# Editing an antibody against a ferric uptake regulator

The target, ferric uptake regulation protein from Bacteroides sp. CAG:927: MHIINKHDRIISMLTAAGIRLSHQRMAILQYLLDHNTHPTVADIYDHLHPEFPTLSRTTVYNTLKLLVESGAVTQLDIDTESAHYDADLSPHAHFLCRCCRRVFDVPLPSHPLEVPQGFTTDSVSISYHGLCPSCAKDTLLN

The starting antibody Fv: VH: QVQLQQSGAELMKPGASVKISCKSTGYNFTSGSMEWIKQRPGHGLEWIGEINAKAGLANYNEKFKGKATFTADTSSNTAYMQLSSLTFEDSAVYYCARQPDDYSVFGLAYWGQGTSVTVSS VL: DIVMTQSPSSLSASLGGRVTITCKASQDIGKALGWYQHRPGKGPRLLIHYASKLLPGIPSRFSGGGSGRDYSFNISNLEPEDIATYYCLQDDDALTFGGGTKLEIK

The predicted pose of the binder on its target:
Amino acid sequence: MHIINKHDRIISMLTAAGIRLSHQRMAILQYLLDHNTHPTVADIYDHLHPEFPTLSRTTVYNTLKLLVESGAVTQLDIDTESAHYDADLSPHAHFLCRCCRRVFDVPLPSHPLEVPQGFTTDSVSISYHGLCPSCAKDTLLN
Amino acid sequence: QVQLQQSGAELMKPGASVKISCKSTGYNFTSGSMEWIKQRPGHGLEWIGEINAKAGLANYNEKFKGKATFTADTSSNTAYMQLSSLTFEDSAVYYCARQPDDYSVFGLAYWGQGTSVTVSS
Amino acid sequence: DIVMTQSPSSLSASLGGRVTITCKASQDIGKALGWYQHRPGKGPRLLIHYASKLLPGIPSRFSGGGSGRDYSFNISNLEPEDIATYYCLQDDDALTFGGGTKLEIK
């Protein structure tokens, strides 16, 4: 169940989102599943465009939008300059480095977050802003 | 058994609007997109666009932007295409079609019977 | 947009004969191509998908092949019911039909 599962998983995710199967759209989702770098639309477009010269940024954006609406992909609004996308749906938090602008996975806090009585919570997202270890080290050395 | 049942023929005047329906039975309406195809006499088949039935988001062939508008009603399993500002060039047979949700088939295996639209003064 | 160039635009052949139809894509479409039969008064019918795979119930006298940009479709042992217009369709991006091939039996 190793080779067929990934290809079949991609097809299943696209069809569950109501997305017509196409080679370009499968490649978009495959990129997300193969990379945990929290890419932007631009990152995905730049990677795929050499292989797919007729690929548009609009196709990338629309495919990602539908995947987010279906729940297969998460849109991260942690970076005010660009949306990032994450296909890892396991519980975790994100860290934005203000220096390198990379988004990292970090563990959830060990203590439960409390909401005042009477609120109905539909979702929780936890985001950190600061410096990653590499950029923090470079700052201290300067 | 999958069926795509389209609304009946329409005789229209230039400048009017028309709305064509395509009802799905035997298929999970929200598991795929609905494609719309134009067949004009003496011309081949031409893709108008598609609608994501689950999200209601449409993607149009650039040639048909402003001409066609897609909607979907998940409560009735029916997709709609509205054609606006009709001209004689809009006289055609219009098909709805769907890709099956079978992993082994990429093509449009399910087609409606077609809806003839005739635009005449 | 991907352009599909289909040839020939029309064919005339004898019963029991063989015909070949070709489609050339403007770019590599990775076998994302289907062949459709369109008889007058009926909706189009998908015969072949993924360039060469017959749908269930389609006679084996229909066949397809090709890869990259160049694709072919063959009908052998022509029967009267094969009178139709045939289209290729690329389904890798925005759907694009070839110009069609009108088949007549002489």

The site centers on a target loop, Gly18 to Ser22, between helices carrying Ile11 to Ala17 and His23 to Met26. Beside it lie Pro53, Thr54 and a helical face running from Thr59 to Ser70. Antibody residues are labeled VH or VL and numbered sequentially along each chain; unlabeled residues are the target's.

All structures and effects on binding here are a model's predictions, not measurements. Each variant is built on and compared with the baseline, the best design so far.

## VL Leu95Tyr

VL Leu95, in CDR-L3, packs against Arg20. With tyrosine there, predicted affinity falls sharply, and the model cannot place the antibody reliably. The ring may be too large for the space beside the arginine.

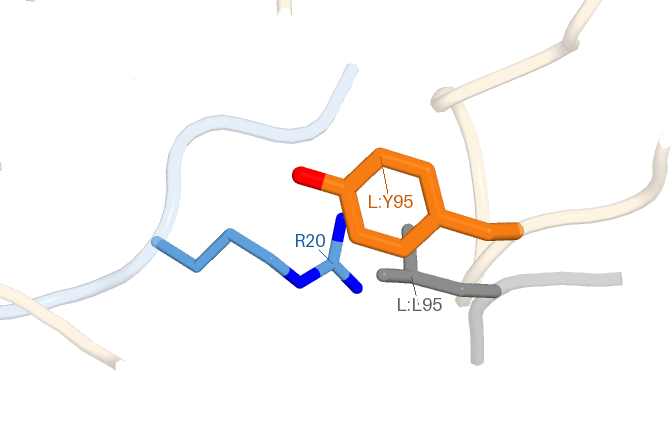
VL Leu95Tyr beside Arg20, with the old side chain in gray, the new in orange and the target in blue. Throughout, dashed lines are the polar contacts of just the one model drawn; the text goes by what most predictions agree on, which may be fewer bonds.

## VH Ser33His

VH Ser33, in CDR-H1, only grazes Gly18 and Arg20. Histidine is expected to hurt badly, and no dependable pose emerges. This close to the target loop, there is probably room for only a small side chain.

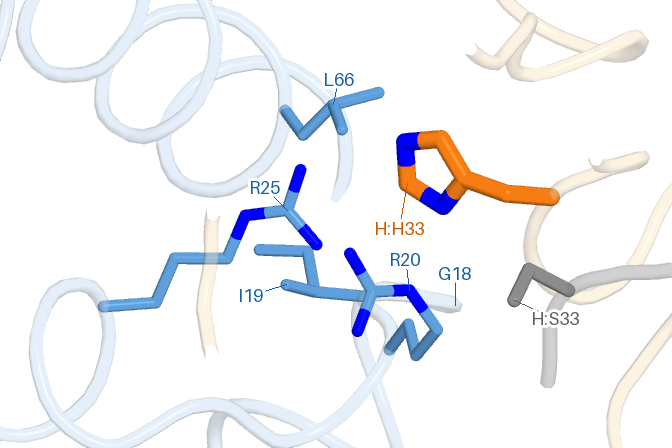
VH Ser33His with Gly18, Ile19, Arg20, Arg25 and Leu66.

## VH Leu57Tyr

In CDR-H2, VH Leu57 rests on Lys65 and Leu66. Predicted affinity drops steeply with tyrosine, leaving the pose uncertain. A long, rigid ring may fit this helical face less well than a compact aliphatic side chain.

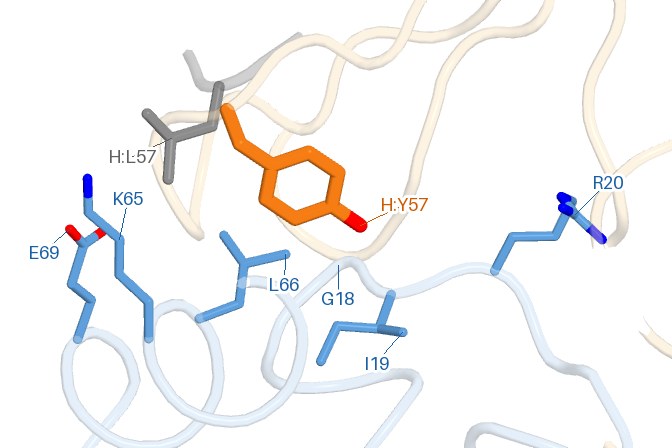
VH Leu57Tyr overlaid on the baseline pose, near Lys65, Leu66 and Glu69.

## VH Glu50Arg and VL Asp91Gln

VH Glu50 forms salt bridges with Arg20 and Arg25, while VL Asp91 hydrogen-bonds to Arg20 through its backbone. The pair is expected to hurt severely, and the model settles on no clear complex. Putting a positive charge against the arginines is the likely problem, though neither edit is tested alone.

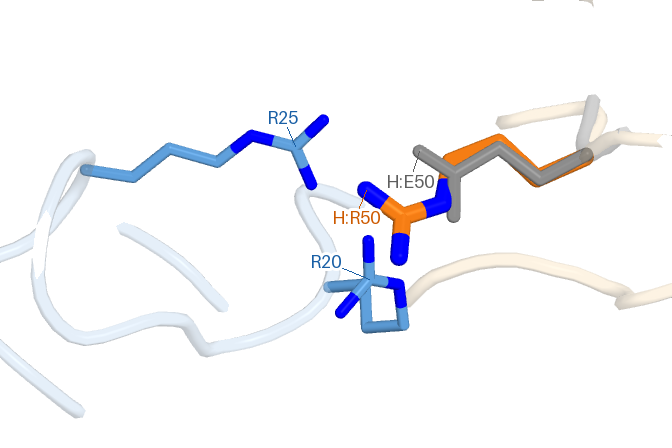
VH Glu50Arg overlaid on the baseline pose, with Arg20 and Arg25.

## VH Glu50Arg and VL Asp93Tyr

Here the same charge reversal accompanies an edit at VL Asp93, which packs on Gln24 and makes a backbone hydrogen bond to Arg20. Predicted affinity again falls far, with no trustworthy pose. The shared arginine is the natural suspect, but losing another acid near this basic patch could also matter.

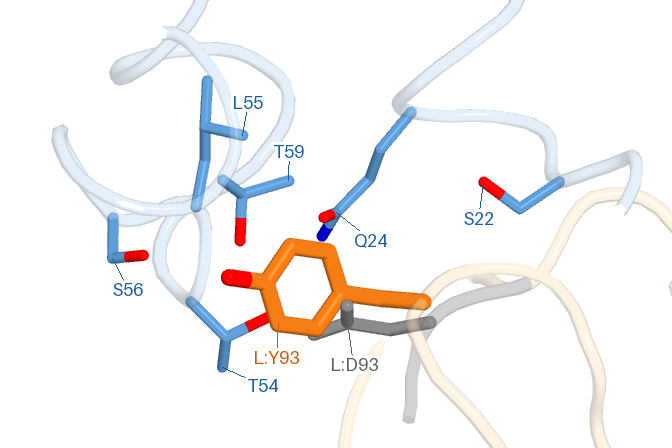
VL Asp93Tyr overlaid on the baseline pose, near Ser22, Gln24, Thr54 and Thr59.

## VH Ser33Ala and VH Ala55Leu

VH Ser33 lightly brushes Gly18 and Arg20, as VH Ala55 does Leu66 and Glu69. Predicted affinity rises, and this variant becomes the baseline.

VH Leu55 now packs against Leu66, Glu69 and Ser70, while VH Ala33 stays in light contact with the loop. VH Glu35 also gains packing on Arg20. Covering more of the helix with a nonpolar side chain plausibly helps, although the two edits cannot be separated.

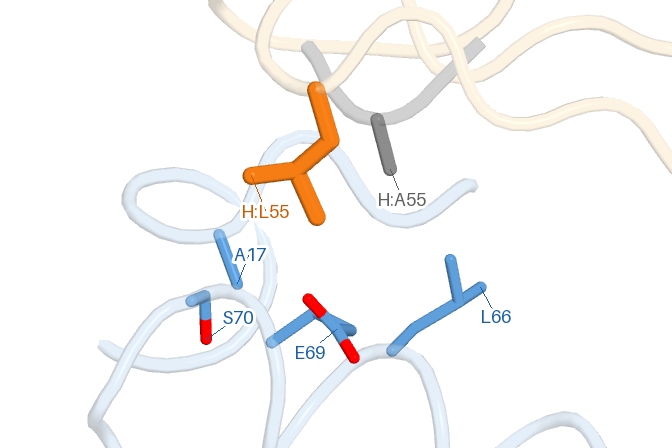
VH Ala55Leu with Ala17, Leu66, Glu69 and Ser70.

## VH Gly32His, VL Ala32Tyr and VL Asp92Asn

VH Gly32 skims Gly18, and VL Ala32 has no lasting contact. VL Asp92 packs on His23 and Gln24 and hydrogen-bonds to their backbone. Together the edits are expected to help, and all three carry forward.

VL Tyr32 packs on His23. VL Asn92 hydrogen-bonds to that histidine and uses its own backbone to bond with Ser22, His23 and Gln24. VH His32 still only skims Gly18, but neighboring VH Ala33 gains a backbone bond to it. A closer fit along the loop and around His23 may explain the shared gain.

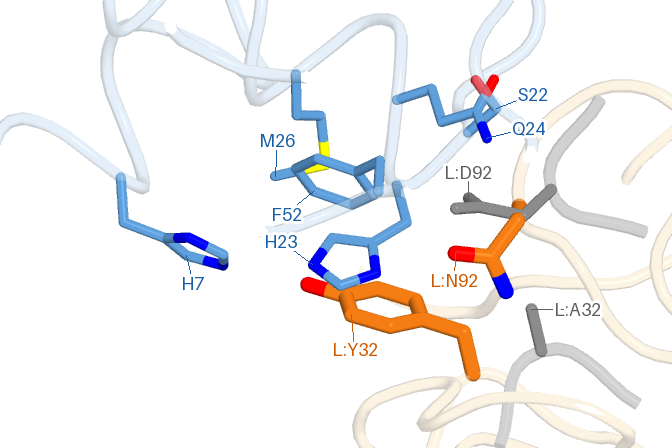
VL Asp92Asn and VL Ala32Tyr around Ser22, His23, Gln24 and Met26.

## VL Gly30Gln

VL Gly30, in CDR-L1, makes only glancing contact with His23. Glutamine leaves predicted affinity about level, so the baseline stays.

The new side chain packs and hydrogen-bonds with His23, but VL Asn92 loses its bond to Ser22, and VL Asp93 loses bonds to Arg20 and Thr59. The gains and losses appear to cancel.

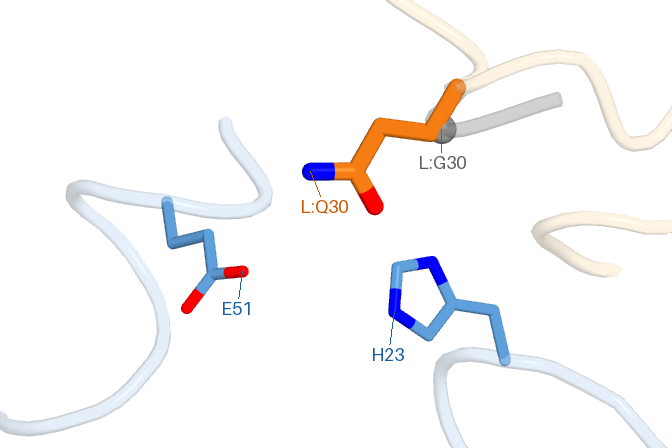
VL Gly30Gln with His23 and Glu51.

## VH Asn52Ala

VH Asn52, in CDR-H2, hydrogen-bonds to the backbone of Ala17 and Gly18. Trimming it to alanine is expected to help, giving a new baseline.

Alanine merely brushes Gly18 and Leu66. Elsewhere, VH Ala33 gains packing on Arg20 and VH Tyr103 on Ile11 and Leu21, while VL Gln27 lets go of Thr54. The smaller residue may let VH settle more snugly on the loop, outweighing the lost hydrogen bonds.

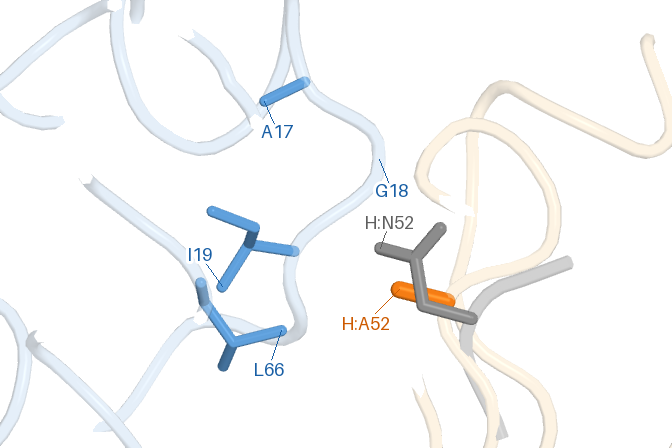
VH Asn52Ala beside Ala17, Gly18, Ile19 and Leu66.

## VH Asn59Gln and VL Gly30Gln

VH Asn59 packs on Asn62, and VL Gly30 now has no stable contact. With glutamine at both, predicted affinity falls, and the pair is dropped.

VH Gln59 hydrogen-bonds to Arg25 and the Asn62 backbone and reaches Leu66, while VL Gln30 engages His23. However, VH Phe106 loses its packing on His23 and Met26, and VH Ala33 on Arg20. The added polar contacts may not repay that loosening at the center.

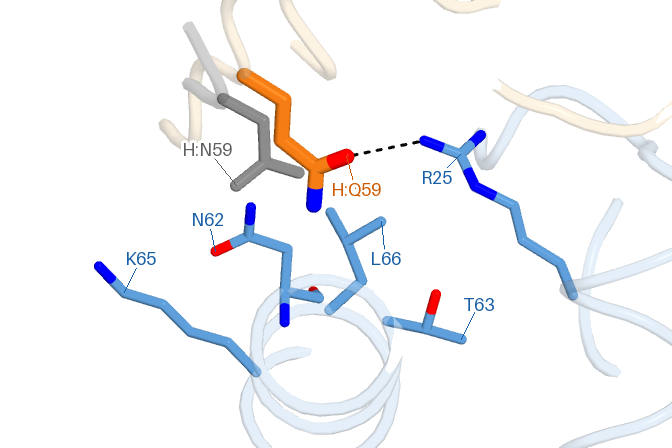
VH Asn59Gln with Arg25, Asn62, Thr63, Lys65 and Leu66.

## VH Ser31Thr, VH Asn59Asp and VL Asn92Lys

VH Ser31 grazes Thr15 and Gly18, VH Asn59 lies against Asn62, and VL Asn92 makes backbone hydrogen bonds from Ser22 to Gln24. This combination is expected to hurt a great deal.

The pose shifts. VH Asp59 gains a salt bridge to Arg25, and VH Thr31 grazes Gly18, but VL Lys92 packs on His23 and Phe52 without the old backbone bonds. VH Ala33 also loses its hold on the loop. Disrupted backbone pairing is a plausible cause, though no single edit can be blamed.

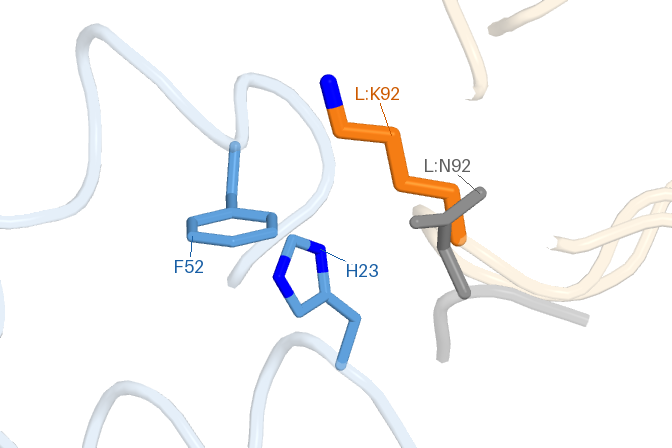
VL Asn92Lys with His23 and Phe52, the baseline antibody overlaid on the variant's pose.

## VH Asn59Gln, VH Pro100Ser and VL Gly30Gln

The two glutamine edits return, joined by one at VH Pro100, a CDR-H3 residue with no persistent target contact. Predicted affinity is essentially unchanged, and the baseline holds.

VH Gln59 repeats its earlier contacts, VL Gln30 bonds to the Glu51 backbone, and VH Phe106 keeps its packing. VH Ser100 makes no steady contact, so it seems to offset the glutamines' cost indirectly, perhaps by letting CDR-H3 adjust.

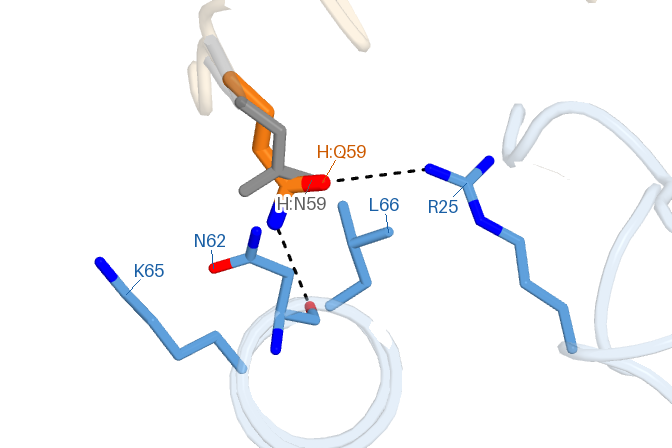
VH Asn59Gln with Arg25, Asn62, Lys65 and Leu66.

## VH Phe106Ser and VL Asp28Glu

VH Phe106, in CDR-H3, covers Leu21, Ser22, His23 and Met26. VL Asp28 just reaches Pro53 and Thr54. A large fall in predicted affinity follows these edits.

Neither new residue holds a contact, and VL Tyr32 and VL Asn92 lose hydrogen bonds to His23 and Ser22, respectively. Serine cannot cover a partly hydrophobic patch as a ring does, making it the likelier cause.

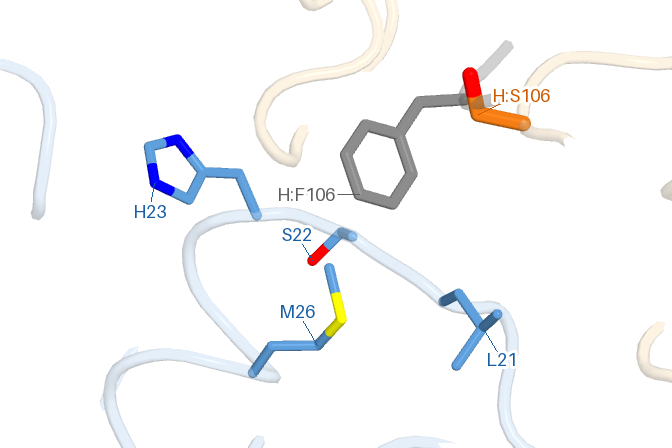
VH Phe106Ser with Leu21, Ser22, His23 and Met26.

## VH Leu57Asp

In this baseline, VH Leu57 packs on Leu66 and Glu69. Aspartate is expected to hurt substantially.

It still touches Leu66 but brings a negative charge close to Glu69, and nearby VH Lys54, VH Leu55 and VH Asn59 all lose packing. Repulsion and poorer nonpolar contact probably combine. Together with the tyrosine result, this suggests that both size and chemistry matter here.

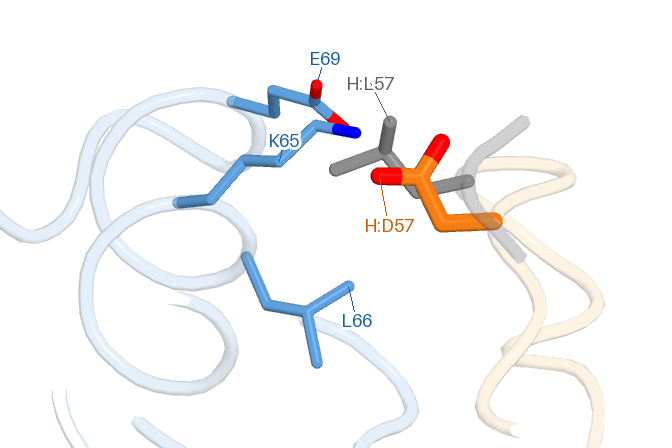
VH Leu57Asp beside Lys65, Leu66 and Glu69.

## VL Gly30Ile, VL Tyr32Ser and VL Asp93Gly

VL Gly30 sits clear of the target, while VL Tyr32 packs and hydrogen-bonds with His23. VL Asp93 by now forms salt bridges to Arg20 and Arg25 and hydrogen bonds to Ser22 and Thr59. Predicted affinity declines, so the edits are set aside.

VL Ile30 finds Phe52, but VL Ser32 scarcely reaches His23, and VL Gly93 keeps only a backbone bond to Arg20. The new packing seems too little to replace the ring and the acid.

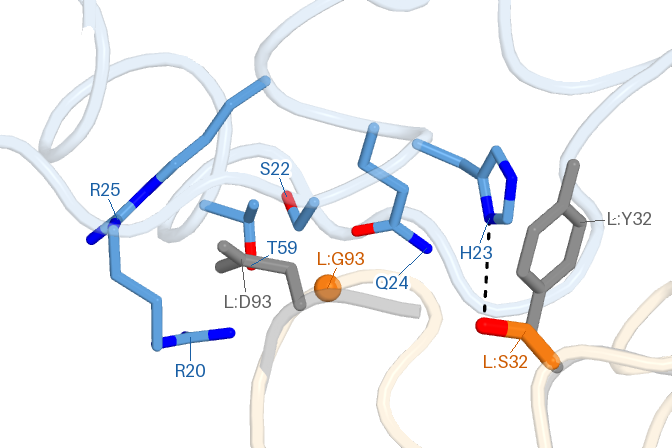
VL Asp93Gly and VL Tyr32Ser with Arg20, Ser22, His23, Gln24, Arg25 and Thr59.

## VH His32Phe, VH Phe106Ile and VL Tyr32Ser

VH His32 brushes Gly18, VH Phe106 spans Leu21 to His23 plus Met26, and VL Tyr32 holds His23. The three edits are expected to hurt, and none is kept.

VH Phe32 remains peripheral. VH Ile106 retains Leu21 and His23 but misses Ser22 and Met26, and VL Ser32 again gives up most contact with His23. Thinner coverage around that histidine is the probable cost.

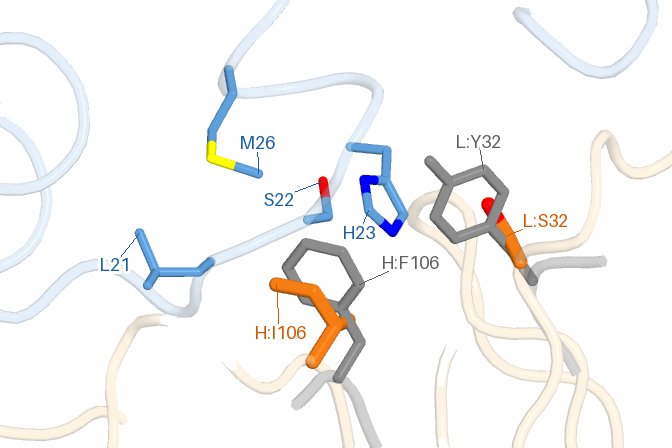
VH Phe106Ile and VL Tyr32Ser with Leu21, Ser22, His23 and Met26.

## What this target wants from a binder

The best design is the baseline reached with VH Asn52Ala: VH: QVQLQQSGAELMKPGASVKISCKSTGYNFTSHAMEWIKQRPGHGLEWIGEIAAKLGLANYNEKFKGKATFTADTSSNTAYMQLSSLTFEDSAVYYCARQPDDYSVFGLAYWGQGTSVTVSS VL: DIVMTQSPSSLSASLGGRVTITCKASQDIGKYLGWYQHRPGKGPRLLIHYASKLLPGIPSRFSGGGSGRDYSFNISNLEPEDIATYYCLQDNDALTFGGGTKLEIK

It also carries VH Gly32His, VH Ser33Ala, VH Ala55Leu, VL Ala32Tyr and VL Asp92Asn. Its predicted affinity is far above that of the starting antibody, and its interface is modeled with confidence.

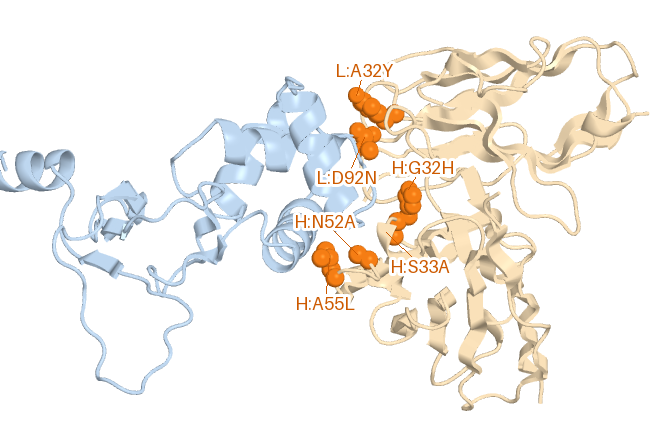
The final complex, with the target in pale blue, the antibody in pale orange and side chains changed from the start as orange spheres.

The predictions favor acids around Arg20 and Arg25, supplied by VH Glu35, VH Glu50 and VL Asp93, with VL Leu95 packed alongside. They favor small residues at VH 33 and VH 52, next to Gly18, and backbone hydrogen bonds from Gly18 to Gln24, such as those of VH Ala33 and VL Asn92.

Larger nonpolar side chains suit the flanks. Aromatic rings at VH 103, VH 106 and VL 32 cover the surface from Ile11 to Met26, including His23, and leucines at VH 55 and VH 57 suit the helix around Leu66. Several of these preferences rest on combined edits and are correspondingly less certain.

The predictions argue against bulky rings at VH 33, VH 57 and VL 95, positive charge facing the arginines, an acid beside Glu69, and shrinking the rings around His23. An extra hydrogen bond at the rim is not expected to help when it comes at the expense of the fit along the central loop.